# Mutations in a minibinder against a pyrophosphokinase

The target is 2-amino-4-hydroxy-6-hydroxymethyldihydropteridine pyrophosphokinase from Ignavibacterium.

Target sequence: MSHEQHTAFIGIGSNLGNRIENIRKAVNLINETEGIQLLAVSSVYESLPFGNHNQQNFYNAVIKIQTNLTPFKLFELLKKFELMLGRIHRAHWGPREIDLDILLFNNLILSDDVLTLPHKEMHLRDFVLLPLAEIDRKVIHPVYKLTADQLLNKIKDRTIISKIDEKILKEEKEIG

Starting binder sequence: DEREERARRIIEIILSILEEYAADGGRLTPEEFRDFFDDIVRGNGDPDVMERALRAAEEQGLLR

Here is the predicted structure of the unmutated complex.
């Protein structure tokens, strides 16, 4: 176990099958991982898909975690969870049970062969920036030095069409 | 050289992901492998990396 704790934000998307349940399963897998603690979970937003417009709309959310994992180990773990949850790429930009992306990892700026941090397109995506701003109004994109709200105000081509009332985390209080 | 070193690193990362998946009892077919890892491999420009990764995964018993 690393003695150092890190803050990371993970983007979650689904546009195949039971989208809310796919997101719930992904969040549960992440939160059950030793060394990860879930700190915040956004609302779920519905957004238009890229490319092939004959797909279901995406459900999107962002979560904030605390983790002792390195960025690369977190990346590998999220890819494993995508496999476990049935992600199948039949065509580029086709429907997906789940996408899990690291958006931010502390203030790290990394450009690697398999992992780019901050996520290379998060600053262009309303379906990332809106839920991110919901759960952390003060977080700064380390390259642009702007908050999620400030970046969101720069987006001209909006894809979000609604906010879903169903919650990712069910109420934890039970009858005593 | 740098190109070969990048290819080896990409292959090692792919195998690490599959080893963790296999520890949970999972295996990909070759078609599923190509579809899933296309994004990781395509961004790095070497047309042989996918085939090398696929062969390495097969040799290690990580495919079905």
């Amino acid at each position: 176990m690393s003695h150092e704790q890190h803050t990371a934000f993970i983007g979650i998307g689904s546009n195949l099958g039971n989208r809310i349940e796919n997101i719930r399963k992904a969040v549960n897998l992440i939160n059950e991982t030793e060394g990860i603690q879930l700190l915040a979970v956004s609302s779920v937003y519905e957004s238009l898909p890229f490319g092939n417009h004959n797909q279901q709309n995406f459900y999107n959310a962002v979560i904030k975690i605390q983790t002792n994992l390195t960025p690369f180990k977190l990346f590998e773990l999220l890819k494993k969870f995508e496999l476990m949850l049935g992600r199948i790429h039949r065509a580029h930009w086709g429907p997906r049970e789940i996408d899990l992306d690291i958006l931010l990892f502390n203030n790290l700026i990394l450009s690697d062969d398999v992992l780019t941090l901050p996520h290379k397109e998060m600053h262009l995506r309303d379906f990332v920036l809106l839920p991110l701003a919901e759960i952390d109004r003060k977080v700064i994109h380390p390259v642009y030095k702007l908050t999620a709200d400030q970046l969101l105000n720069k987006i001209k081509d909006r894809t979000i069409i609604s906010k879903i009332d169903e919650k990712i985390l069910k109420e934890e209080k039970e009858i005593g | 050289d740098e190109r070969e070193e990048r290819a080896r690193r990409i292959i090692e990362i792919i195998l690490s992901i599959l080893e963790e998946y296999a520890a949970d009892g999972g295996r990909l077919t070759p078609e599923e492998f190509r579809d899933f890892f296309d994004d990781i491999v395509r961004g790095n420009g070497d047309p042989d990396v996918m085939e090398r990764a696929l062969r390495a995964a097969e040799e290690q018993g990580l495919l079905r």

All structures here are predicted, and every change in binding is computed from them rather than measured.

1. The first mutant is Y21F/L28E. Y21, on the binder's first helix, lies against target L83 and M84, and L28, in the following loop, also touches L83. Predicted binding is reduced, so the starting design remains the running best. Both new side chains keep their partners, although binder N44 loses contact with target D113. The cost could come from removing the hydroxyl or from putting a carboxylate beside a leucine.

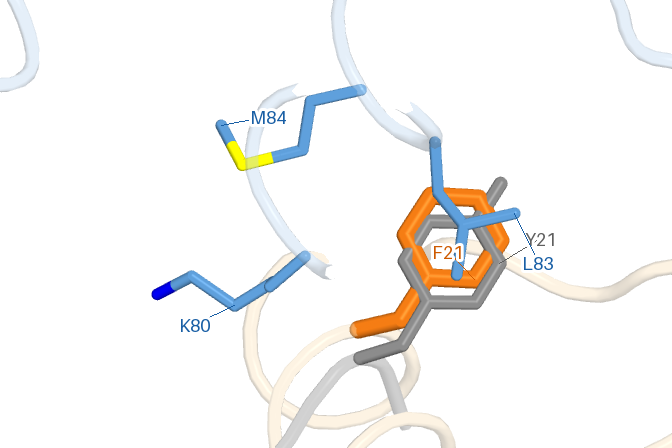
Y21F beside target K80, L83 and M84, with the old side chain gray, the new one orange and target residues blue. Each close-up shows one of several predicted models, with close polar atoms joined by dashes; the discussion ignores those that don't recur across predictions.

2. F36L/R42E changes a second-helix phenylalanine that rests on target K79, E82 and L83, and a loop arginine with no steady partner. Predicted binding is greatly reduced. The binder can no longer be placed reliably, so there are no new contacts to read. Leucine may fail to cover the surface under the ring, but the charge reversal at 42 could also contribute.

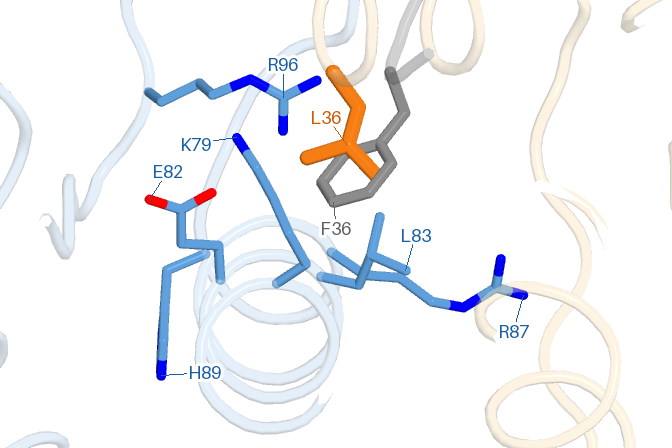
F36L with target K79, E82, L83, R87, H89 and R96.

3. L18S replaces a first-helix leucine that only grazes target L83. Predicted binding is essentially unchanged, and the mutation is not kept. The serine makes no consistent contact, which suggests that the leucine adds little to the interface.

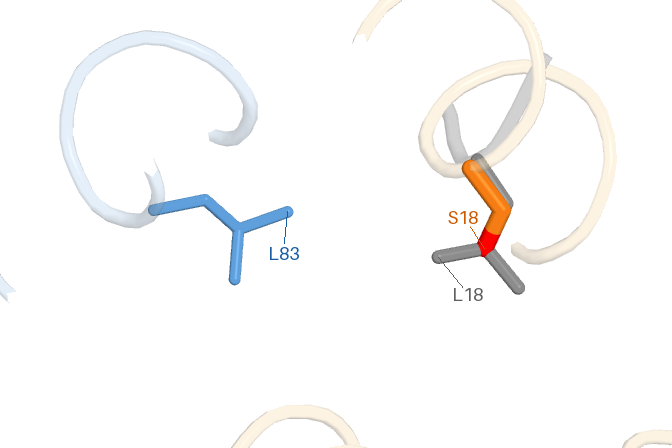
L18S near target L83.

4. Y21I/F36Y alters both binder aromatics that meet target L83, with Y21 also touching M84, and F36 touching K79 and E82. The result is a large reduction in predicted binding, with no trustworthy model of the complex. A branched isoleucine may lack the reach of the ring at 21, or the added hydroxyl at 36 may fit poorly; this mutant cannot separate the two.

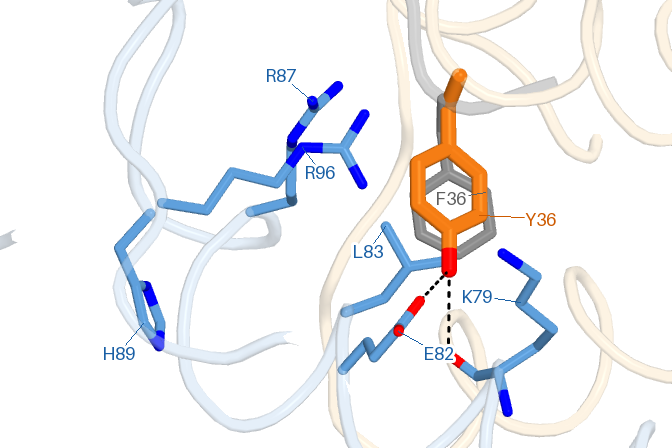
F36Y among target K79, E82, L83, R87, H89 and R96.

5. F36E, on its own, puts an acid in place of the ring lying across target K79, E82 and L83. Predicted binding is reduced. The glutamate forms a salt bridge with K79 and still touches L83, but it also sits close to the negative E82. That repulsion and the lost aromatic surface probably outweigh the new ion pair.

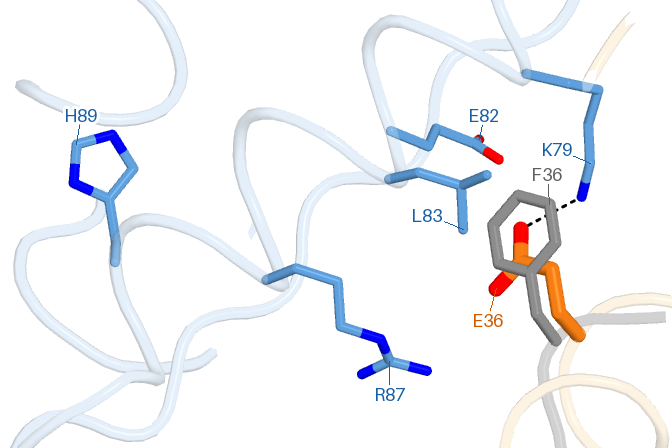
F36E with target K79, E82, L83, R87 and H89.

6. I13T/E19R makes two changes on the first helix, where I13 contacts target V114 and E19 has no steady partner. Predicted binding is improved, and this mutant becomes the running best. T13 now sits against target F75, while R19 stays clear of the target. The smaller threonine may let the helix settle better, or the arginine may help the charge balance of this acidic binder. Neither mutation can be credited alone.

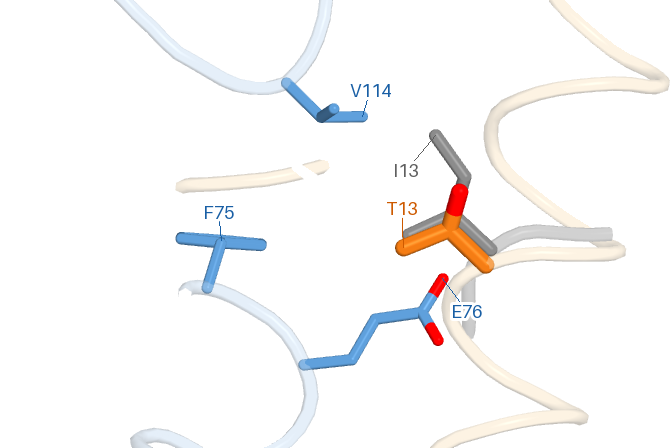
I13T beside target F75, E76 and V114.

7. D35T replaces a second-helix aspartate that just brushes target R90. It leaves predicted binding about the same and is not carried forward. The threonine rests against R90, and binder L28 and E32 both pick up target I88. Extra contact with this part of the target loop apparently brings no net benefit.

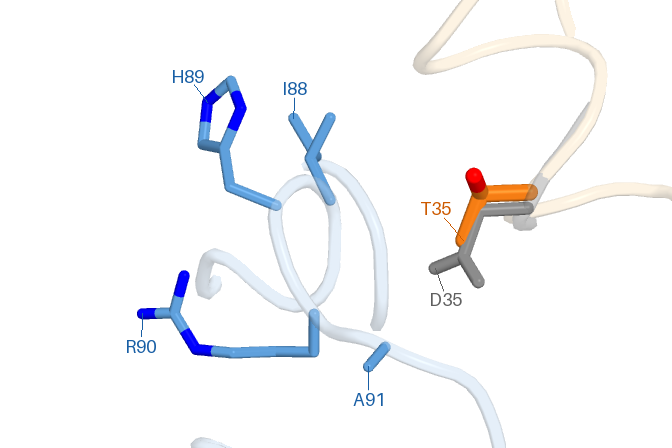
D35T alongside target I88, H89, R90 and A91.

8. D24Q removes a first-helix charge. The aspartate forms a salt bridge with target K80 in the starting model, though in the running best it only skims K80 and M84. Predicted binding is reduced. The glutamine finds no stable partner, and binder I40 loses its contact with target V114. A plausible reading is that an acid near K80 supplies useful attraction even without close contact.

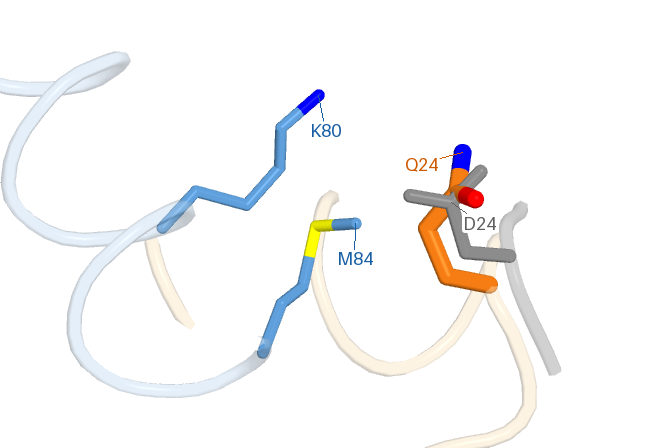
D24Q near target K80 and M84.

9. D48E lengthens an acid on the binder's third helix that has no regular contact with the target. There is no appreciable change in predicted binding, and the running best stands. The glutamate keeps the charge and also stays off the target. The contact between binder I40 and target V114 disappears here too, so its loss is unlikely to explain the D24Q result by itself.

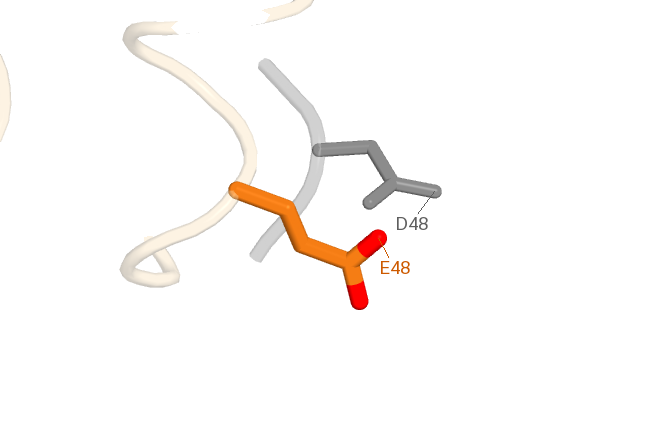
D48E, with no target residue close enough to be drawn.

10. S16R replaces a first-helix serine that hydrogen-bonds to target E76. Predicted binding is improved, and R16 joins T13 and R19 in the running best. The arginine lies along E76 and forms a salt bridge with it. Charge pairing and a longer contact surface seem to more than pay for approaching the positive K73 of the target.

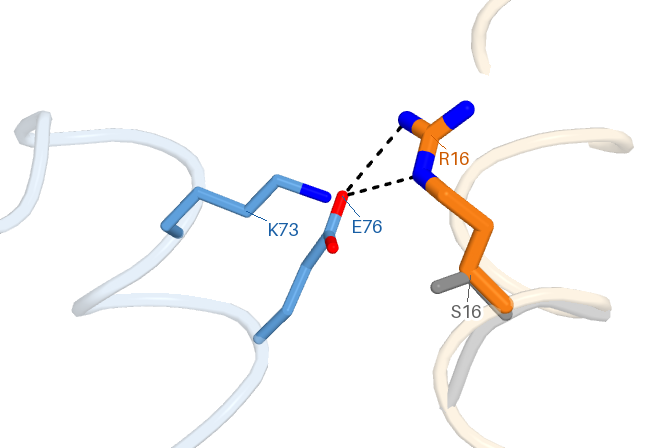
S16R with target K73 and E76.

11. I17N/D35E changes a first-helix isoleucine seated against target E76 and K79, along with the aspartate at the edge of target R90. Predicted binding is sharply reduced, and the binder's position becomes uncertain. Since D35E is conservative and position 35 tolerates threonine, I17N is the likelier cause. The isoleucine probably covers the aliphatic stems of those charged target residues, which a polar amide would do poorly.

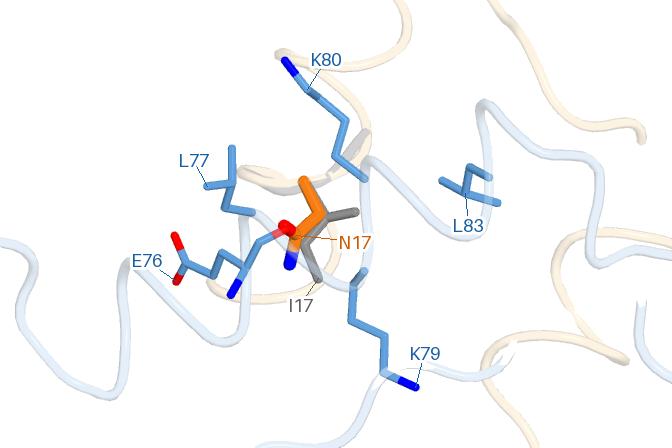
I17N, with the mutant laid onto the earlier design's pose, among target E76, L77, K79, K80 and L83.

12. E31D shortens a second-helix glutamate that has no persistent target partner. Predicted binding is effectively unchanged, so E31 stays. The aspartate has no partner either, as one might expect of a charge-preserving swap outside the contact surface.

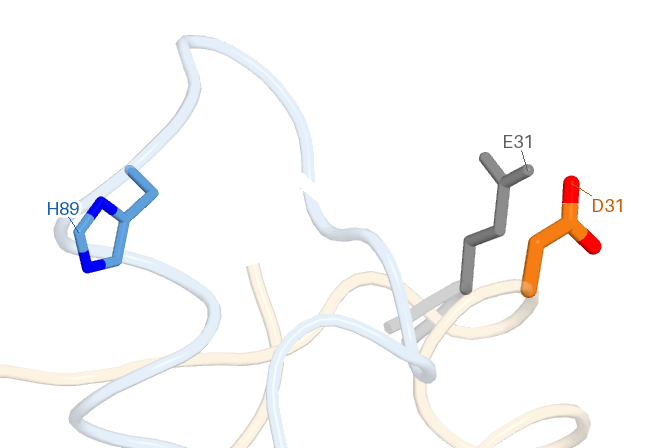
E31D near target H89.

13. F36E is now made in the binder carrying T13, R16 and R19, where the ring still spans target K79, E82 and L83. Predicted binding is again reduced. As before, the glutamate pairs with K79 and touches L83 while bringing its charge close to E82. The same result in two backgrounds strengthens the inference that this spot suits an uncharged ring better than an acid.

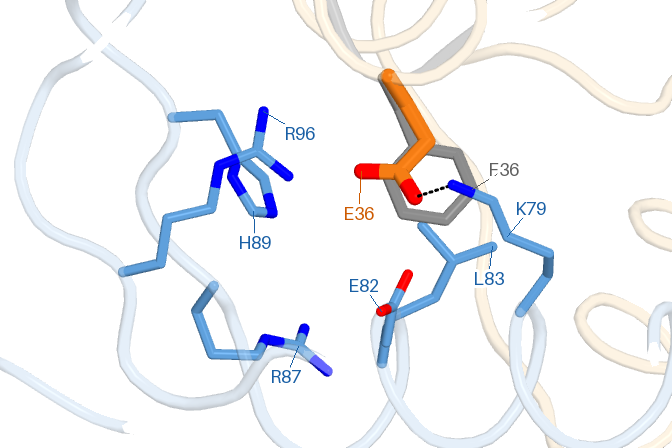
F36E with target K79, E82, L83, R87, H89 and R96.

14. D39Y replaces a second-helix aspartate that scarcely reaches target H92. Predicted binding is greatly improved, making this the running best. The tyrosine lies against target K79, E82, R87 and H89, and hydrogen-bonds to K79, E82 and R87. It probably suits this mixed-charge patch because the ring offers a broad surface, while the neutral hydroxyl can both donate and accept hydrogen bonds. Elsewhere, binder I17 gains target K80, binder D24 gains target M84, and binder R42 hydrogen-bonds to the backbone of target D112. Binder R6 and R9 lose packing and a salt bridge, respectively, with target D113, and binder T13 loses a contact with target V114.

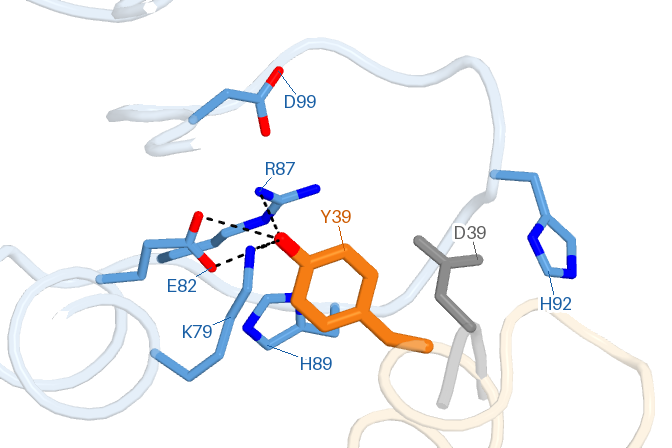
D39Y among target K79, E82, R87, H89, H92 and D99.

15. Y21F/D35S takes the hydroxyl off the ring covering target L83 and M84, and shrinks the aspartate that now grazes target H89 and R90. Predicted binding is strongly reduced. F21 keeps both partners, and S35 has none. Binder Y39 loses its hydrogen bond to target E82, and binder I17 and D24 let go of target K80 and M84, respectively. Binder R6, T13 and L28 regain target D113, V114 and L83, in that order, which hints at a small shift of the whole binder. Y21F is the common factor with the first mutant, but neither isolates it, and the contacts show no direct role for the hydroxyl.

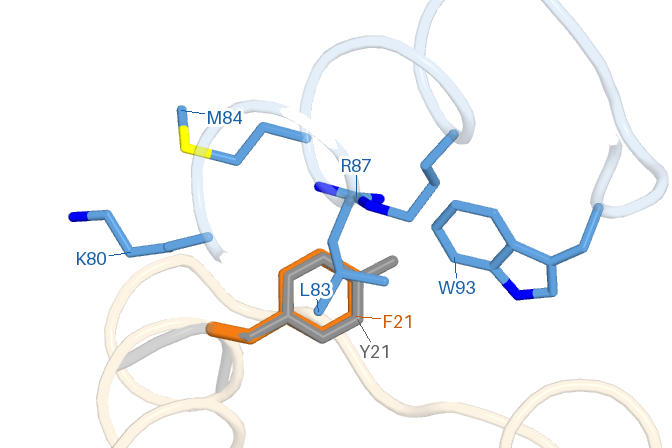
Y21F with target K80, L83, M84, R87 and W93.

16. L28I/D35Q changes two binder residues with only glancing contacts, L28 with target L83 and D35 with target H89 and R90. Predicted binding holds about level, and neither mutation is kept. I28 meets target I88, Q35 has no steady partner, and binder D24 loses target M84. Position 35 again seems able to do without its charge, which adds to the suspicion on Y21F in the previous mutant.

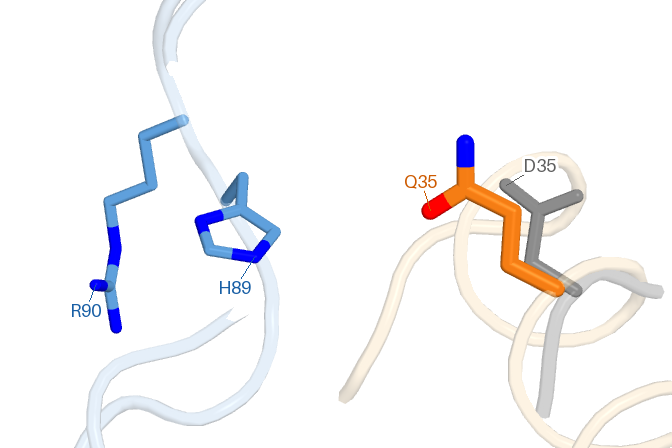
D35Q beside target H89 and R90.

17. I10H puts a polar ring in place of a first-helix isoleucine that leans on target D113. Predicted binding is practically unchanged, and I10 is retained. The histidine keeps the contact and adds a hydrogen bond to D113. Binder N44 also touches D113 and bonds to its backbone, while binder R42 reaches target L115. The new hydrogen bonds may do little more than replace those these groups would make with water.

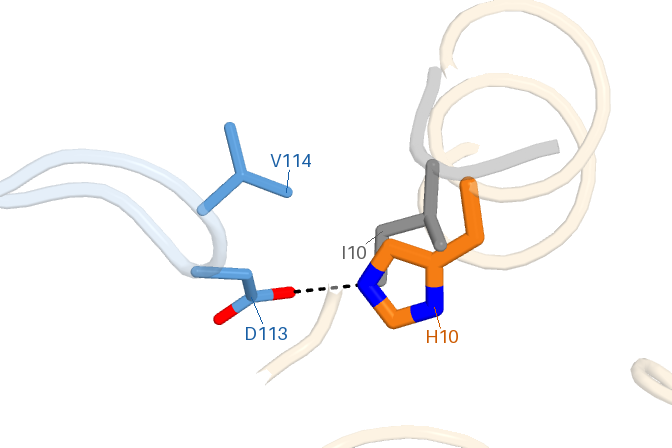
I10H with target D113 and V114.

The best design overall is mutant 14, which carries I13T/S16R/E19R/D39Y. Its predicted binding is greatly improved over the start, and its interface is modelled with confidence.

Final binder sequence: DEREERARRIIETILRILREYAADGGRLTPEEFRDFFDYIVRGNGDPDVMERALRAAEEQGLLR

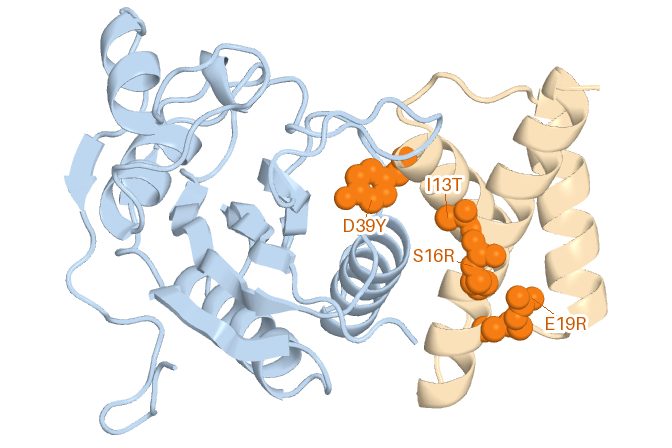
The whole final complex, with the target pale blue, the binder pale orange and the side chains that differ from the start as orange spheres.

The predictions favor a binder that lays two helices against the target helix running from K73 to M84 and reaches the loops beside it. On the binder's second helix, the clearest preference is tyrosine at 39, offering a ring and a hydroxyl to target K79, E82 and R87. Beside it, phenylalanine at 36 covers target L83, and I40, which is untested, rests on target F75, K79 and V114. On the first helix, the predictions favor arginine at 16 for target E76 and an acid at 24 for target K80. With less certainty, because the evidence comes from paired mutations, they also favor a hydrophobic side chain at 17, tyrosine at 21 over target L83 and M84, and T13 together with R19.

The changes to avoid, by these predictions, are an acid at binder position 36, next to target E82, a neutral amide at 24, and probably a polar residue at 17 or the loss of tyrosine at 21. Binder positions 10, 18, 31, 35 and 48 each accept a substitution with little predicted effect, even where contacts are added. Although this target surface is highly charged, a new salt bridge or hydrogen bond is not enough in itself: the single mutations that improve predicted binding both lie against the target's side chains and make polar bonds with them.